Designing an antibody Fv against a ParA family protein

The target, a ParA family protein: MIISVINKKGGVGKTSFSFSIAKDLDLFLQSNDSSIIEQIYPNKAKISASPQLLDNCVFDFGGFVDRGILDIIKESDFVIVPCTTIYNSILRTIETILEIKKVNLNIIVLITDWTSENDKIYTLEMLESNFTDLDFYFFKRSKILENSMKTGASFKELTEESGLTRMSYAVFYKEYQRLLNTLKGN

The starting Fv: VH: QVQLVQSGAEVKKPGSSVKVSCKASGGTYFAFFIGWVRQAPGQGLEWVGSVFVFGGKANYARKFQGRVTITADKSSNIAYMELTSLRFEDTAVYYCARNEFHINEETATVHFRDLAVWGQGTTVTVSS VL: QSALTQPPSASGSPGQSVTISCTGTYNEDGDIDIVSWYQQHAGKVPKLMIFEDSKRPSGVPDRFSGSKSGNTASLTVSGLQAEDEADYYCSSFDISTLITVFGGGTKLTVL

Predicted starting complex, target first:
């Protein structure tokens, strides 16, 4: 199973989602961005300027889409594109999808860090005006992304830690479970 | 090229209603919204409201809240603006306008242009 | 919505530069407000001149430039020509409220 997580725009939650998906599905993790993934996911995470195609791996791609990135995306079972509701994030998401769809049509969009229904509606309207056949998942703003990276616990592990965390992350985790089920083919 | 063609001029009495139509043609992409802007004689541009084509959500300037309804029929590519309880001050040219996405697929670049395409305008005259 | 404030008039001689301001009071979060500029000749429909604060559509001469810093946007017309005599409107789209506001307009006269 190969999963690519990509957006030209930074600050969209790529690394947090990549880490949790890799850990919760028991996959290797490669990233071309600087982060703490080698510390929090030891022996299964690697940071490299030129990630290498490997089965059972999640790829966390930042920056410009080059030929090496596209070669890995072509072989991916799913391409996940996190997108915030910020205007520039939406435009960069459209551009990212325009490049990806040349080599892979299995595209999942995560609308992340939304706080109001207007933000969510606006973002969805802009994306749907350019693409007719995208799968969407919606993640309201949550501390789970920051807390996951701070503790080295995945979204699943953090949510299941106690009754309090289960209640605090319930809405986020329900959408995340739906995403994981799609990735597993359930 | 996308063109917006509006319904013809209207003469109305105070207290009545007007419904102006705006038909989009000639494009390969749907707009994400249609906006309505009016201009009274000798005056500036005034935003009335807009409607999102896919979700159907409308947004109105506070001044028109309660008197205006803006809708879109995406199957026919026609948007409508209805203004009720007409006053002499509602005499204006009413424009529809839409966004435009400019896409270069070779470079995978996109630009969003707000109110890029304008209709010819519909003159609404409110007189006794 | 607090209004967008434009000067009611501006003027310059051919070949000079003129800057039209558009000042508003918006939230402190920065780039939520998307500014556009429109040109309207007498009896004509408005034409988009600047979008996304500073970008030009195809066919708009590069002597038209836009900028935005905080709550103040500016349209600069350099190398003034007779055909630049028109009314100019700024607008702002607030993505958090989905509301658009126009400035009052500036009549640009070429002397």

The site is mostly helical. It spans target residues from Tyr87 to Lys102 and from Asp119 to Asn130, with loop residues Lys8 and Lys9 nearby. HC and LC mark the binder's heavy and light chains, each numbered sequentially. All structures and binding changes here are computed, and none has been confirmed by measurement. Each step is compared with the incumbent, the best design so far.

1. What does HC E105V do? It gives a far poorer predicted binder. HC Glu105, in CDR-H3, makes a backbone hydrogen bond to target Lys102, but the valine variant has no reliable pose. Valine keeps the backbone groups, so the lost charge or its branched shape may be responsible.

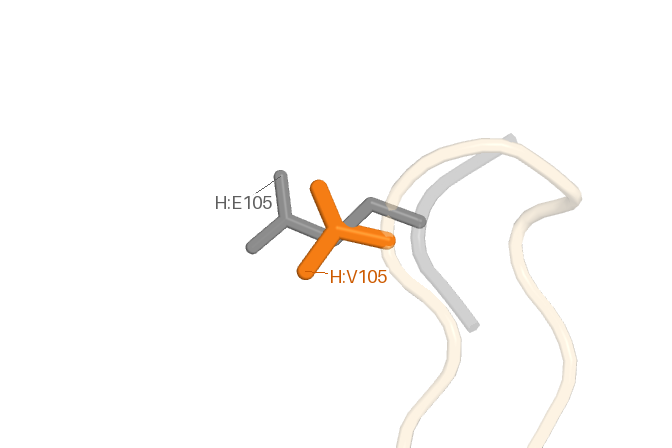
HC E105V, with no target residue near enough to draw; close-ups show old side chains gray, new ones orange and target residues blue. Here and below, any dashes link polar atoms that lie close in one sampled model; only those that persist from model to model count as bonds in the text.

2. How does HC F52K + E106Q fare? The pair is a far poorer predicted binder and cannot be placed with confidence. HC Phe52, in CDR-H2, rests against target Tyr122, while HC Glu106 only grazes target Lys102. Trading an aromatic contact for a charge could be costly, though neither replacement is tested alone.

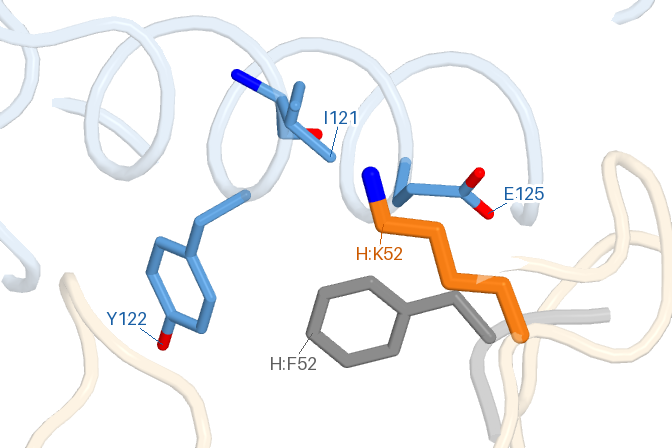
HC F52K laid onto the earlier pose, with target Ile121, Tyr122 and Glu125.

3. What happens with HC A108N? The result is a far poorer predicted binder, with no dependable pose. HC Ala108, in CDR-H3, fits against target Leu98 and Glu99, where a larger, polar side chain may lack room.

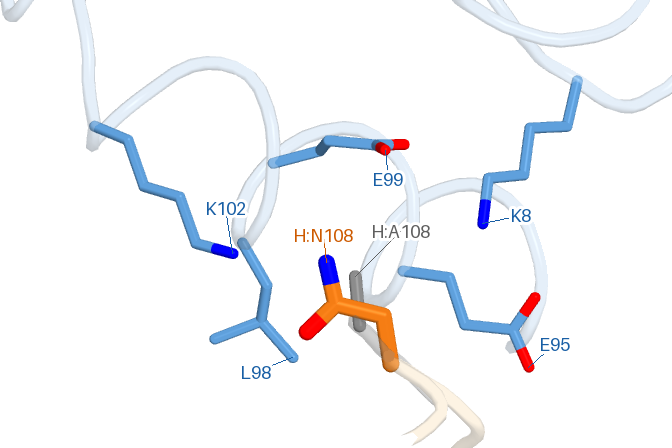
HC A108N with target Glu95, Leu98, Glu99 and Lys102.

4. What comes of HC F101M + LC E52N? This is about as good a predicted binder as the incumbent, which stays. In CDR-H3, HC Phe101 lies against target Met126, whereas methionine meets target Leu91, exchanging one hydrophobic contact for another. LC position 52 makes no lasting contact either way.

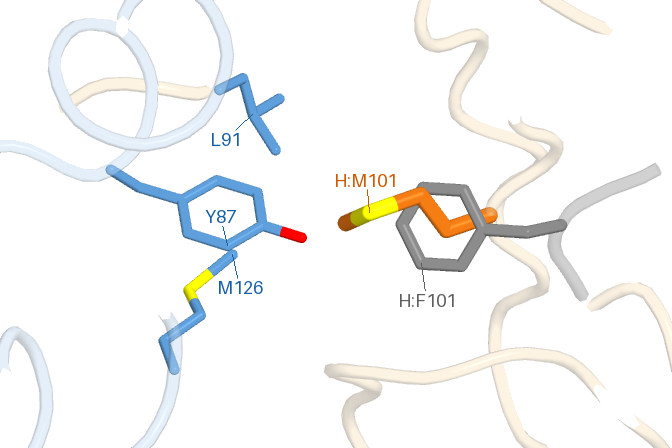
HC F101M with target Tyr87, Leu91 and Met126, the old binder laid onto the new pose.

5. And HC T109I + LC I34P + LC E52L? Together they make a far poorer predicted binder, whose pose is uncertain. HC Thr109 only brushes target Glu95 and neither LC residue holds a steady contact, so the contacts explain little. Proline might distort CDR-L1.

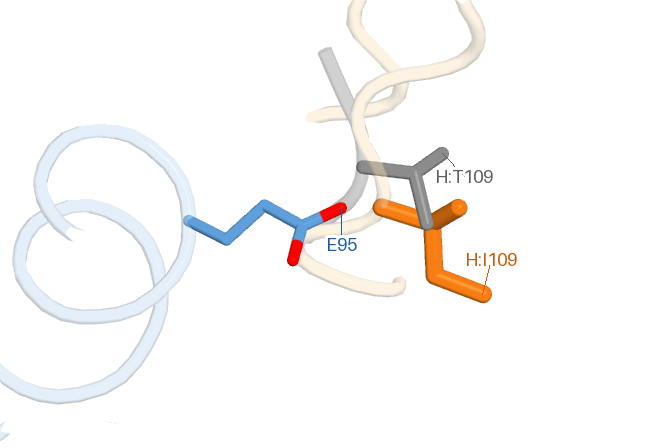
HC T109I with target Glu95.

6. What follows from HC G55P? It yields a poorer predicted binder. The backbone of HC Gly55, in CDR-H2, hydrogen-bonds to target Glu125. Proline, which has no backbone NH and little flexibility, leans on target Tyr122 instead. A new salt bridge from HC Glu105 to target Lys101 apparently does not compensate.

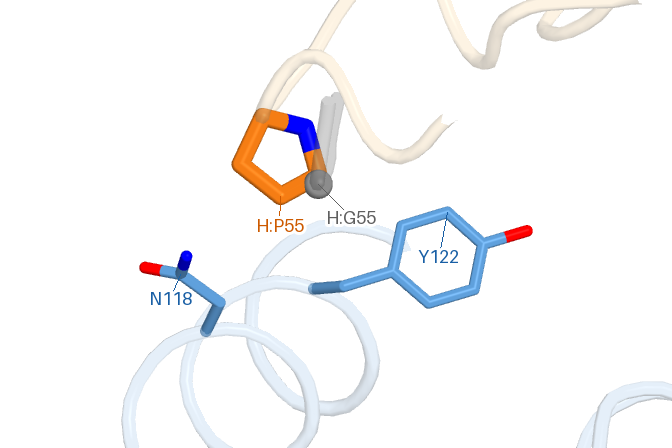
HC G55P with target Asn118 and Tyr122, the old binder laid onto the new pose.

7. How does HC A31L + LC I95L + LC S96D compare? It is a better predicted binder and becomes the incumbent. HC Leu31, in CDR-H1, reaches target Met126, where alanine had no steady contact. In CDR-L3, LC Leu95 keeps isoleucine's contact with target Tyr87 and adds Asn88 and Leu91, with a hydrogen bond between its backbone and Asn88's. LC Asp96 gains a contact with target Ile86, and HC Glu105 pairs with target Lys101. Broader packing probably helps, but the credit belongs to the set.

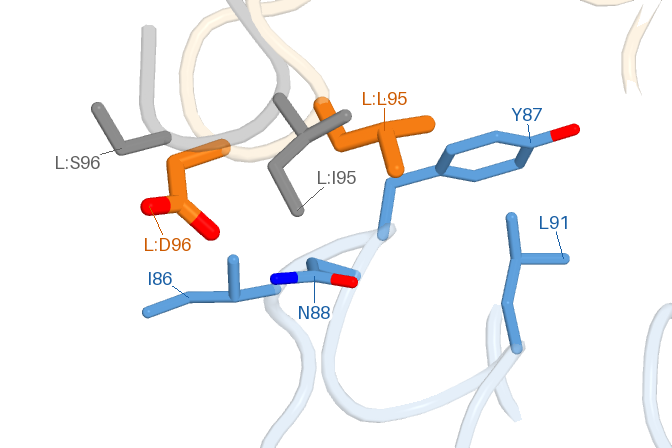
LC I95L + S96D with target Ile86, Tyr87, Asn88 and Leu91, the old binder laid onto the new pose.

8. What does HC V110R bring? It produces a far poorer predicted binder. HC Val110, in CDR-H3, sits against target Ile94 and Glu95 and hydrogen-bonds to Glu95 through its backbone. Arginine forms a salt bridge with Glu95, but loses the Ile94 contact and the backbone bond, and brings its positive charge near target Arg92. The spot seems to suit a compact hydrophobic residue.

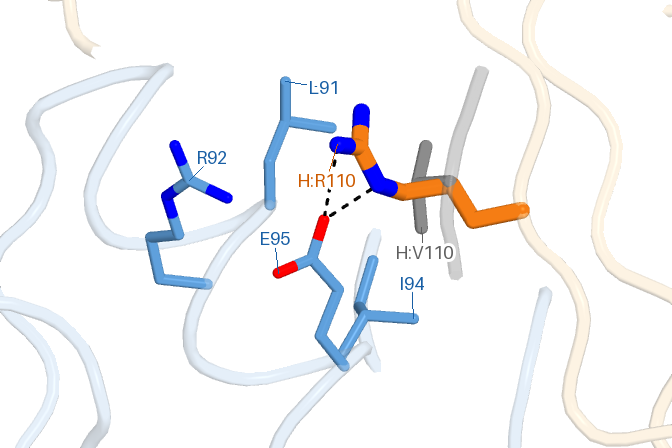
HC V110R with target Leu91, Arg92, Ile94 and Glu95.

9. What about the reversion LC L95I? It is neither a better nor a poorer predicted binder, so leucine stays. Isoleucine retains target Tyr87 and Asn88 but gives up Leu91 and the backbone bond. LC Asp96 also leaves target Ile86, and HC Lys57 loses a salt bridge to target Asp119. The tie suggests that leucine was not essential to step 7's gain.

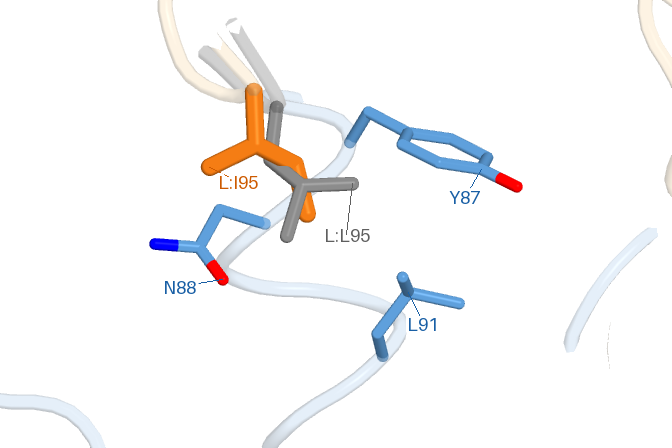
LC L95I with target Tyr87, Asn88 and Leu91.

10. Where does HC F101M + HC A108Y + LC L98K lead? It leads to a far poorer predicted binder with no trustworthy pose. In the incumbent, HC Phe101 skims target Tyr87 and Leu91, HC Ala108 meets target Leu98 and Glu99, and LC Leu98 touches target Tyr87. Crowding at HC 108 would fit step 3, but a charge beside Tyr87 could also hurt.

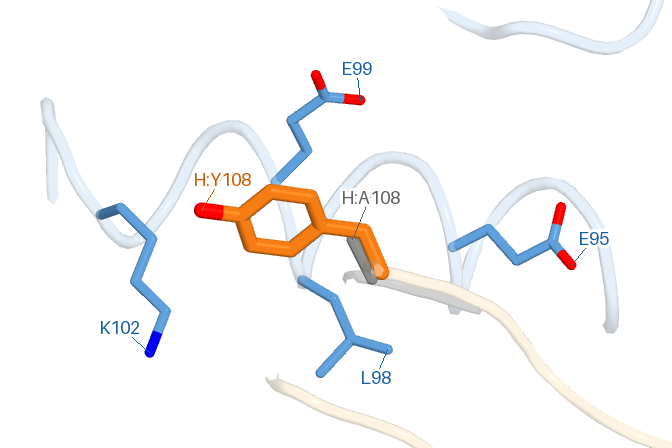
HC A108Y with target Glu95, Leu98, Glu99 and Lys102.

11. What is the effect of HC F30D + F33Y + F52E? The variant is a far poorer predicted binder. HC 30 loses its faint contact with target Ser129 and Asn130, and HC 33 its hold on target Tyr87. HC Glu52 keeps target Tyr122 but not Met126, and the salt bridge from HC Glu105 to target Lys101 disappears. Lost aromatic packing and added acids near target Glu125 are both plausible causes.

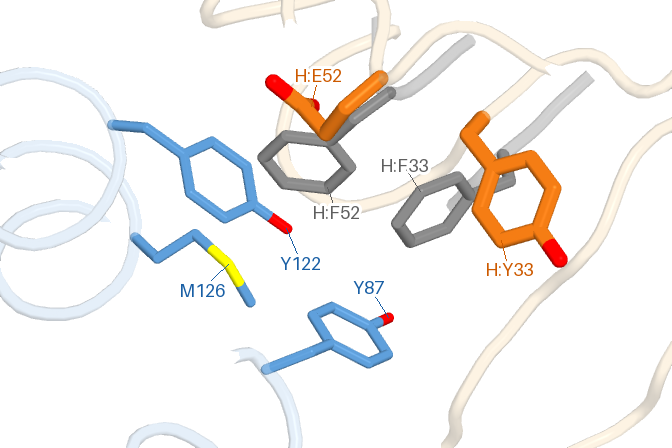
HC F52E + F33Y with target Tyr87, Tyr122 and Met126.

12. How does HC Y29F turn out? It makes a better predicted binder and is carried forward. Neither residue at this CDR-H1 position steadily touches the target. HC Lys57's salt bridge to target Asp119 and LC Leu95's backbone bond to target Asn88 are both lost, so the contacts leave the gain unexplained.

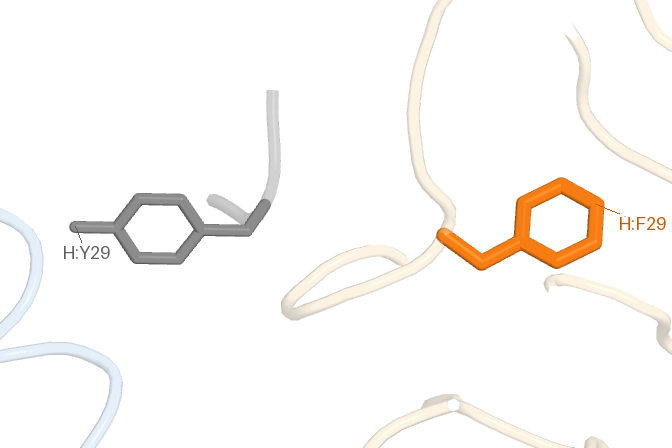
HC Y29F, the old binder laid onto the new pose, with no target residue near enough to draw.

13. What results from HC F33I + F54Y + V110S? This combination is a poorer predicted binder. HC Ile33 keeps the contact with target Tyr87. HC Tyr54 gains a hydrogen bond to target Glu125 but loses Ile121, while HC Ser110 hydrogen-bonds to target Glu95 but loses Ile94. Elsewhere, HC Lys57 regains target Asp119, HC Asn99 bonds to target Tyr87 and HC Phe101 meets target Leu91. The lost hydrophobic packing may outweigh these additions.

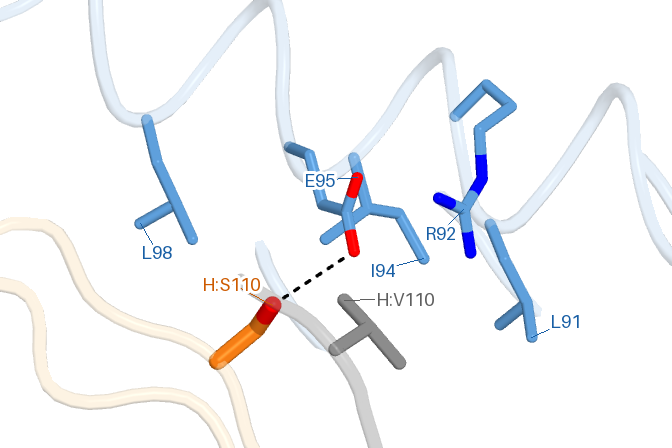
HC V110S with target Leu91, Arg92, Ile94, Glu95 and Leu98.

14. What does HC F30R + F101I change? It gives a better predicted binder, which takes over as incumbent. HC Phe30 only grazed target Glu125, whereas arginine forms a salt bridge with it. The light contacts of HC 101 shift from target Tyr87 and Met126 to Tyr87 and Leu91, and HC Lys57 pairs with target Asp119 again. Matching the acidic patch is a likely benefit, though neither replacement is isolated.

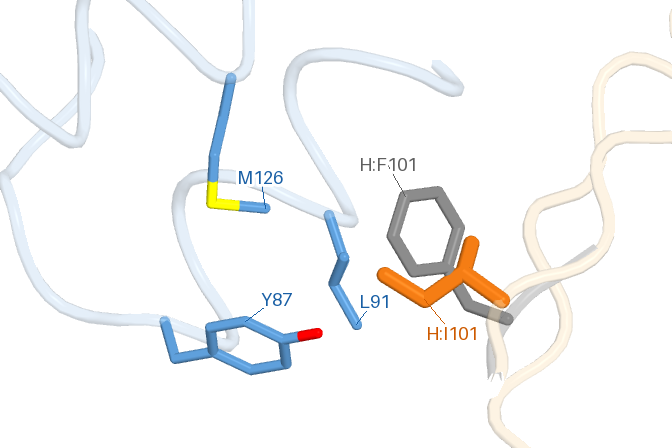
HC F101I with target Tyr87, Leu91 and Met126.

The best design comes from step 14 and is a far better predicted binder than the start, with a confidently modelled interface. It carries HC Y29F + F30R + A31L + F101I and LC I95L + S96D.

Its sequence: VH: QVQLVQSGAEVKKPGSSVKVSCKASGGTFRLFFIGWVRQAPGQGLEWVGSVFVFGGKANYARKFQGRVTITADKSSNIAYMELTSLRFEDTAVYYCARNEIHINEETATVHFRDLAVWGQGTTVTVSS VL: QSALTQPPSASGSPGQSVTISCTGTYNEDGDIDIVSWYQQHAGKVPKLMIFEDSKRPSGVPDRFSGSKSGNTASLTVSGLQAEDEADYYCSSFDLDTLITVFGGGTKLTVL

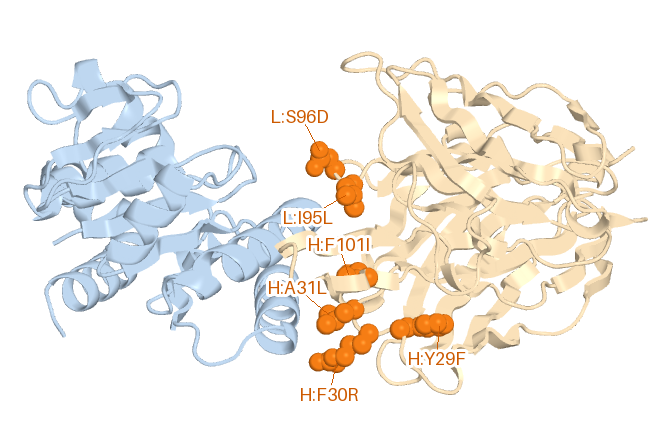
The final complex, target pale blue and binder pale orange, with side chains that differ from the start as orange spheres.

What does this target want from a binder? The predictions favor hydrophobic cover for target Tyr87, supplied by HC Phe33, Phe52 and Phe112 and by leucine or isoleucine at LC 95. Around target Ile121, Tyr122 and Met126, they favor aromatic HC Phe52 and Phe54 together with HC Leu31. Basic HC Arg30 and Lys57 complement target Glu125 and Asp119.

Along the target helix from Leu91 to Lys102, the modelled preference is for small HC Ala108 and compact, hydrophobic HC Val110. HC Glu105 ends up against target Leu98, with the backbone of HC Glu106 bonding to Lys102. Away from the contacts, phenylalanine is preferred to tyrosine at HC 29.

The predictions argue against valine at HC 105, proline at HC 55, larger residues at HC 108 and arginine at HC 110. Less certainly, since those replacements came in groups, they also disfavor a charge at HC 52 and polar bonds gained at the expense of hydrophobic packing.